Mutating an antibody Fv against an Mrr-like N-terminal domain

A glutamate in a loop marked one end of this site, on a bacterial restriction system protein Mrr-like N-terminal domain-containing protein. The rest was largely helical, presenting a lysine, an arginine, an aspartate and a tyrosine to an antibody Fv. Every structure and binding change described here was predicted by computation, and none was observed in an experiment.

Target sequence: MYPAYEEIQKPFLKEIIRRGGRTRPSDRNENGLSMYDALADYFNLSKEAREMTIYENGKARFKWHNMVRWVRNDCRKNGYLVSPSRHGIWEISEYGKRICK

Starting Fv: VH: DVQLQESGPSLVKPSQTLSLTCSVTGDSISSGSWSWIRKFPGNRLEYMGYVKGKSNKYYNPSLKSRISITRDTSKNQYYLDLNSVTTEDTATYYCANGRLAYWGQGTLVTVSA VL: DIVLTQSPATLSVTPGNSVSLSCRASQSVDDYLHWYQQKSHESPRLLIKYASRLMSGIPSRFSGSGSGTDFTLSINSVETEDFGMYFCQQSDERPRTFGGGTKLEIK

Numbering runs sequentially along each chain, without an antibody scheme. Binder residues carry VH or VL, and all others belong to the target.

In the starting model, VH and CDR-L3 met the loop from R28 to N31. CDR-L1 faced K14, R18 and Y42, while CDR-L2 and the adjoining framework covered D41 to N44. Each design was made from, and compared with, the best one so far, called the baseline.

1. After VL R96F, the Fv was predicted to bind far more loosely. This CDR-L3 arginine had formed a salt bridge with E30 and a hydrogen bond to N31. A phenyl ring can supply neither, and probably left the carboxylate poorly compensated. The mutant had no reliable pose in which to check that, and the baseline stood.

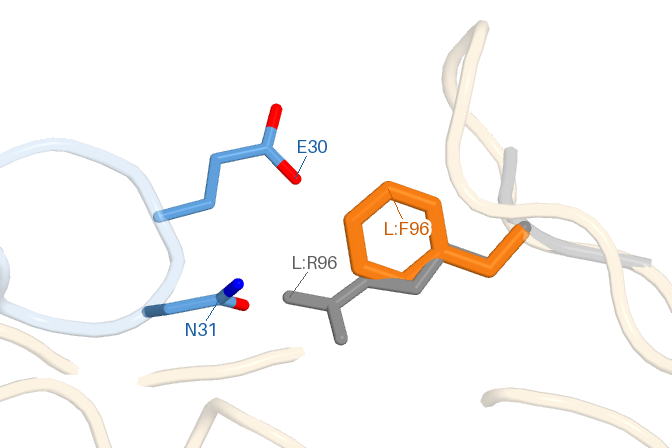
VL R96F laid onto the earlier pose beside E30 and N31, with the old side chain gray, the new one orange and target residues blue. Only one of the repeated predictions is pictured each time, with dashes for its possible hydrogen bonds; the text follows the consensus of the predictions, so the two can differ.

2. Put simply, VH G98M made the modelled Fv stick far less tightly, and it was dropped. The glycine, in CDR-H3, had only grazed E30 and N31, and the methionine version could not be placed with confidence. There may have been no room for a side chain so near the target loop, or CDR-H3 may have needed a backbone conformation that glycine allows.

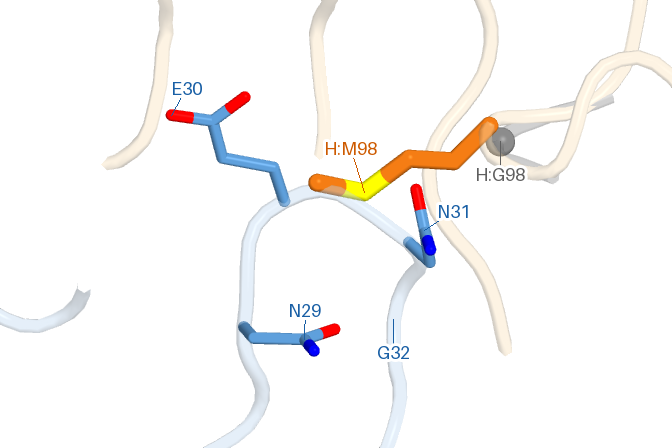
VH G98M laid onto the earlier pose, with target residues N29 to G32.

3. Next to the baseline, the VL R94K design was predicted to bind about equally well. Lysine at this CDR-L3 position lay against E30 and formed a salt bridge with it, just as arginine had, while VL R96 picked up some packing on E30. Either cation apparently served, and with nothing gained the arginine stayed.

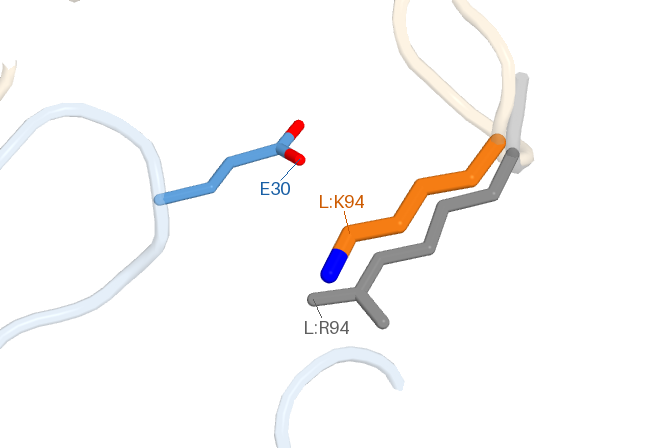
VL R94K and target E30.

4. With VH K52I, the computed complex seemed more tightly bound. The CDR-H2 lysine had rested on R28 and hydrogen bonded to the backbone of R28 and N29. Isoleucine gave up that bonding but packed against both R28 and E30. Nonpolar contact with their aliphatic stems, without a positive charge beside R28, was plausibly the better trade. This design became the baseline.

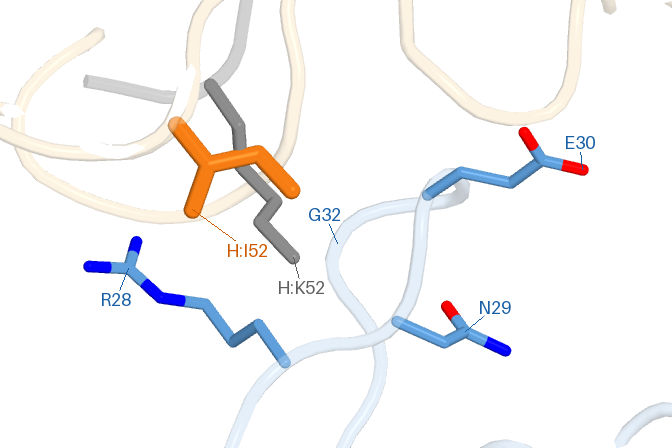
VH K52I with target R28, N29, E30 and G32.

5. The predicted effect of VL R96F, now on the VH K52I background, was a large reduction in binding. In this baseline the arginine hydrogen bonded to the E30 backbone as well as holding the E30 carboxylate and N31. Phenylalanine again gave no trustworthy pose, so the gain in CDR-H2 had evidently not made the arginine dispensable, and it was retained.

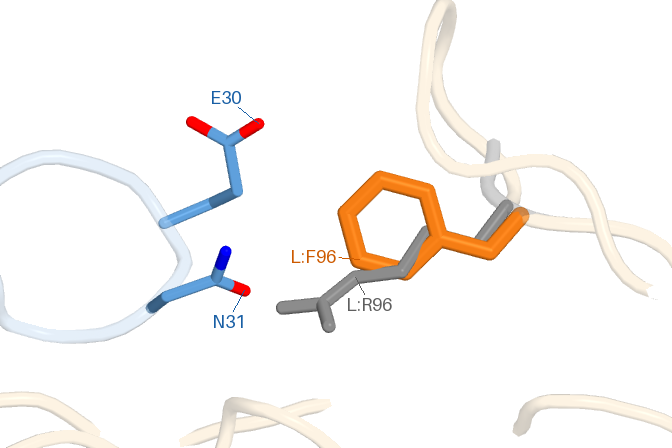
VL R96F with target E30 and N31.

6. After VL R96E, the Fv was expected to bind much more loosely, and the baseline was unchanged. No convincing complex emerged, but the mutation would have replaced the partner of E30 and N31 with a carboxylate likely to repel E30. With both an aromatic and an acidic residue faring badly, the position appeared to need positive charge, hydrogen bond donors, or both.

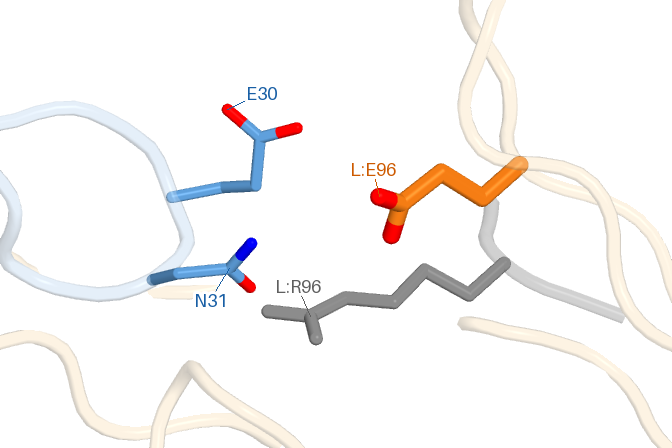
VL R96E with target E30 and N31.

7. In short, VL D31V made the Fv stick less tightly in the prediction, and it was set aside. The CDR-L1 aspartate had hydrogen bonded to Y42, whereas valine could only pack against it. Elsewhere VL D30 lost its salt bridge to R18, and VL K49 lost its salt bridge to D41 and hydrogen bond to N44. VL R53 gained a hydrogen bond to the D41 backbone, which apparently did not cover the loss of the carboxylate and those wider changes.

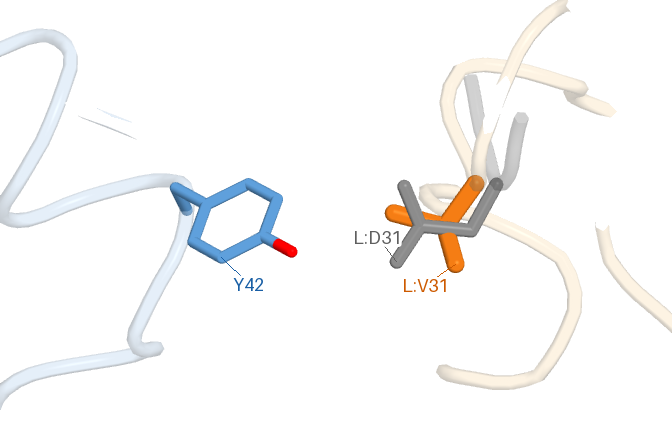
VL D31V and target Y42.

8. Compared with the baseline, the VL S91N design bound better in the model. The CDR-L3 serine had made no consistent contact. Asparagine hydrogen bonded to E30 and made a backbone hydrogen bond with R18, linking the loop and helical parts of the site, which may explain the gain. Its neighbours rearranged too. VL D30 and VL D92 lost their salt bridges to R18, and VL Y32 its hydrogen bond there, while VL D92 paired with K14 and VL Y32 packed on K14. The mutation was carried forward with VH K52I.

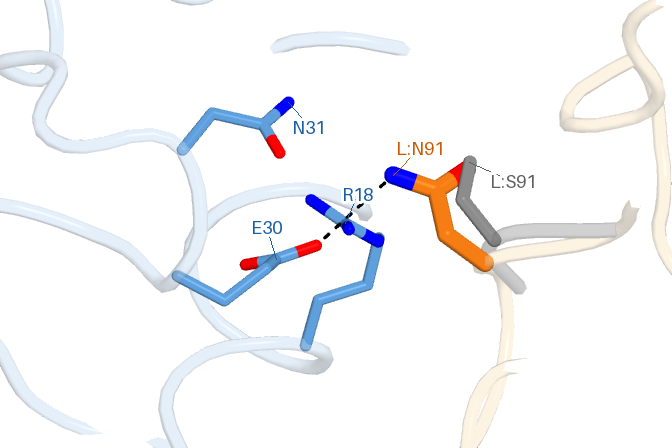
VL S91N with target R18, E30 and N31.

9. With VL Y50K, the predicted complex seemed far more loosely bound, so the tyrosine stayed. From CDR-L2 it had hydrogen bonded to D41 and packed against D41 and Y42. Lysine might in principle have paired with D41, but no dependable pose was found. A flexible chain was probably a poor substitute for the ring's broad, rigid surface.

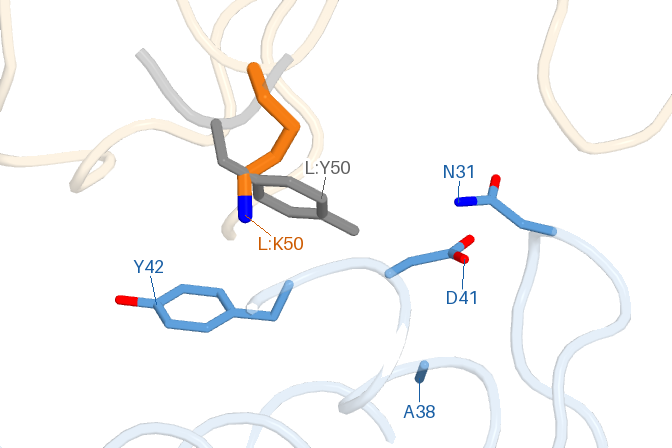
VL Y50K with target N31, A38, D41 and Y42.

10. The effect of VL D31N on predicted binding was a reduction, and it was not adopted. Asparagine kept both the hydrogen bond and the packing with Y42, and the only contact lost was that of VH I52 on E30, so the contacts did not really explain the result. Since valine and asparagine both removed a negative charge, the aspartate may have helped through longer-range attraction to K14 and R18.

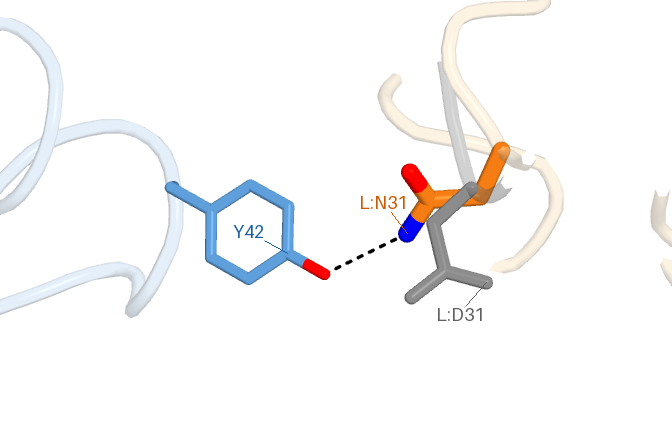
VL D31N and target Y42.

11. After VL R53I, the Fv was predicted to bind more tightly. The CDR-L2 arginine had hydrogen bonded to the Y42 backbone and leaned on F43. Isoleucine packed on N44 instead, and VH I52 lost its contact with E30. The contacts alone gave no clear reason for a gain, though shedding a flexible cation that had no salt bridge to the target may have lowered the cost of desolvation. This mutation joined VH K52I and VL S91N in the baseline.

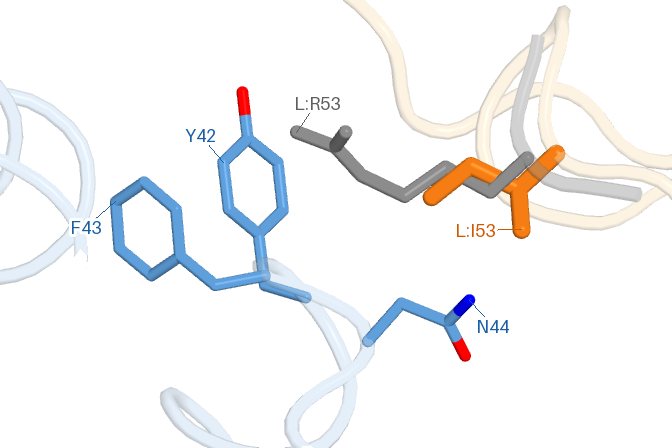
VL R53I with target Y42, F43 and N44.

12. Simply put, VL K49R made the modelled Fv stick less tightly, and the lysine was kept. At this framework position arginine preserved the salt bridge to D41 and the hydrogen bond to N44, but no longer packed on N44. It also came close to the target's positively charged R50, and VL Y50 lost its hydrogen bond to D41. The longer side chain seems to have brought repulsion and disturbed its neighbour, despite carrying the same charge.

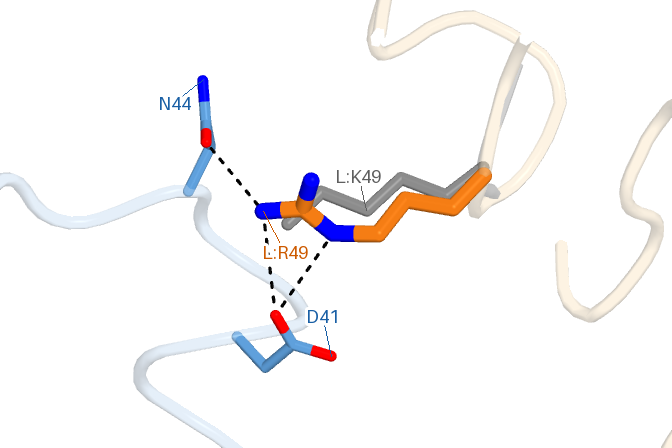
VL K49R with target D41 and N44.

13. Against the baseline, the VL Y32K design was computed to bind far worse, and it was discarded. The CDR-L1 tyrosine had packed against K14, R18 and Y42, a good setting for an aromatic ring. The mutant's pose was too uncertain to interpret, but lysine would have removed that surface and put a positive charge beside the basic K14 and R18.

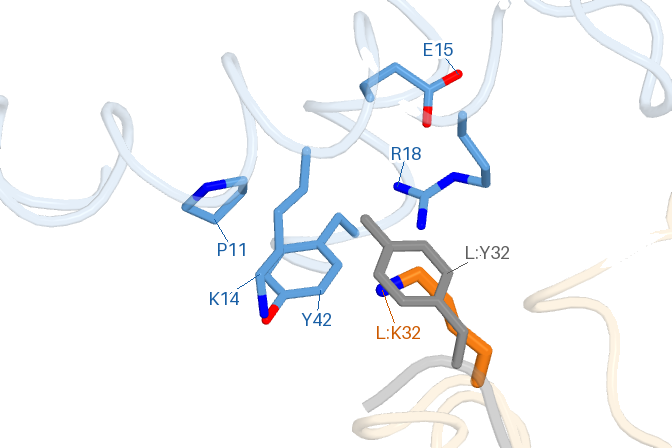
VL Y32K with target P11, K14, E15, R18 and Y42.

14. With VL Y50R, the complex seemed much more loosely bound in the prediction, leaving the baseline as it was. Arginine offers a flat group and hydrogen bond donors, yet like lysine it gave no credible pose in place of the tyrosine on D41 and Y42. D41 was already paired with VL K49 and VH R99, so another cation probably had little to add in return for the lost ring.

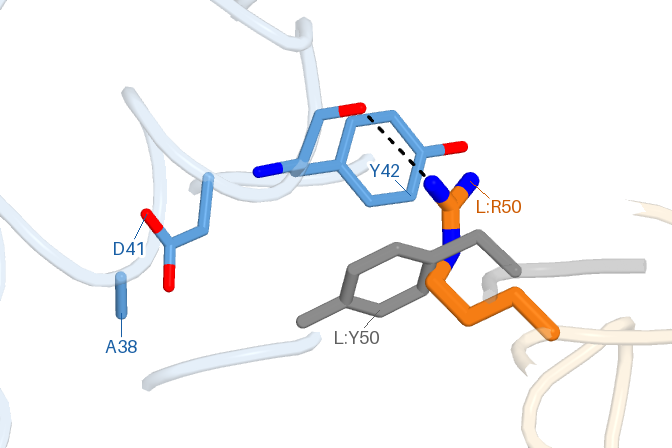
VL Y50R with target A38, D41 and Y42.

15. The effect of VH I52K, restoring the original residue, was a reduction in computed binding. Isoleucine had been packing on R28. Lysine did so too, and recovered its hydrogen bonds to the R28 and N29 backbone. VH R99 gained packing on L33, VL R94 a salt bridge to E30 and VL R96 a hydrogen bond to the E30 backbone, but VL N91 lost its bond to E30. A richer set of contacts thus did no better, consistent with a penalty for charge beside R28, and isoleucine stayed.

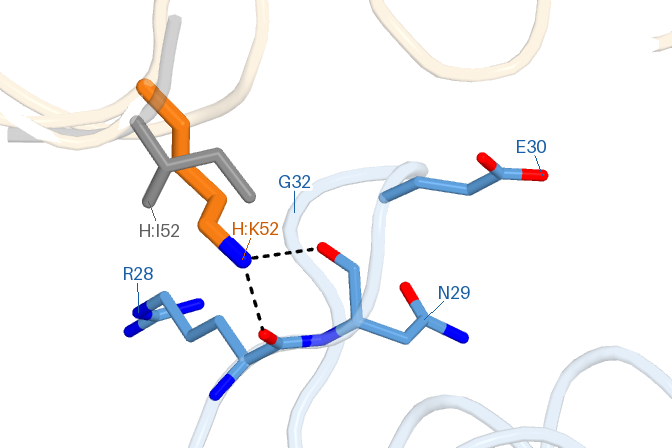
VH I52K with target R28, N29, E30 and G32.

16. After VH S33A, the Fv was predicted to bind about as before. The CDR-H1 serine had hydrogen bonded to the E30 backbone and packed on N31. Alanine only brushed N29 to G32, while VH S30 gained a backbone hydrogen bond with R28. Either the hydroxyl contributed little or the new bond made up for it, and the serine was left in place.

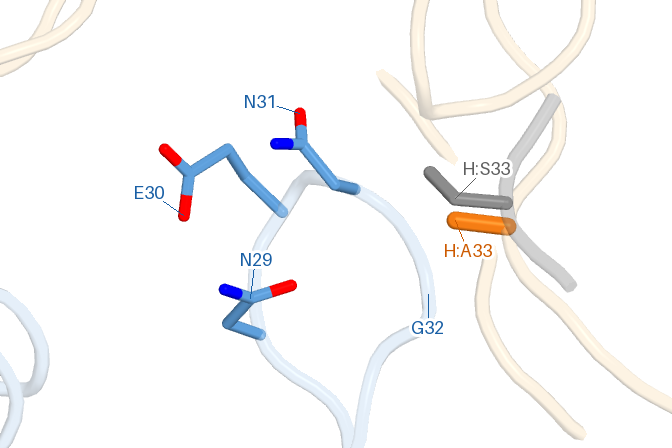
VH S33A with target residues N29 to G32.

The best design was number 11, carrying VH K52I and VL S91N/R53I. It had a confidently modelled interface and was predicted to bind far better than the starting Fv.

Final Fv: VH: DVQLQESGPSLVKPSQTLSLTCSVTGDSISSGSWSWIRKFPGNRLEYMGYVIGKSNKYYNPSLKSRISITRDTSKNQYYLDLNSVTTEDTATYYCANGRLAYWGQGTLVTVSA VL: DIVLTQSPATLSVTPGNSVSLSCRASQSVDDYLHWYQQKSHESPRLLIKYASILMSGIPSRFSGSGSGTDFTLSINSVETEDFGMYFCQQNDERPRTFGGGTKLEIK

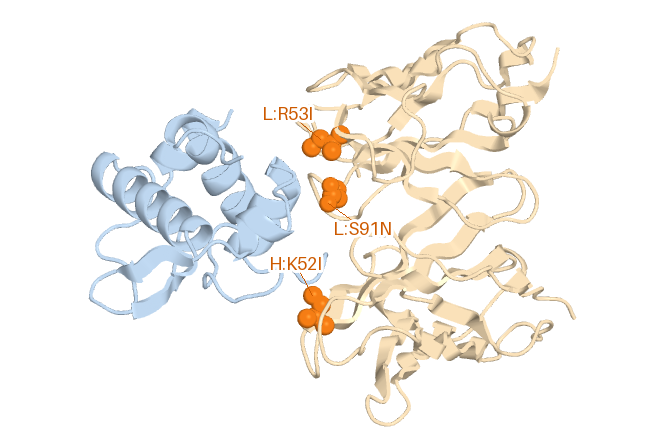
The final complex, with the target pale blue, the binder pale orange and side chains that differ from the start as orange spheres.

At the target's loop, the predictions favored arginine at VL 96 beside E30 and N31, asparagine at VL 91 between E30 and R18, and glycine over methionine at VH 98. On the helices they favored tyrosine at VL 32 against K14, R18 and Y42, and at VL 50 against D41 and Y42. Aspartate was preferred at VL 31, and lysine over arginine at VL 49. Salt bridges from VH R99 to D41 and from VL D30 and VL D92 to K14 completed the modelled interface, though those residues were never mutated. VL 94 tolerated lysine, and VH 33 alanine.

Beside R28 and N44, at VH 52 and VL 53, the predictions favored isoleucine over long cations, even at the price of hydrogen bonds to the target backbone. They argued against replacing either VL tyrosine with a cation, neutralizing VL D31, putting a ring or an acid at VL 96, and bringing positive charge close to the target's own K14, R18, R28 or R50.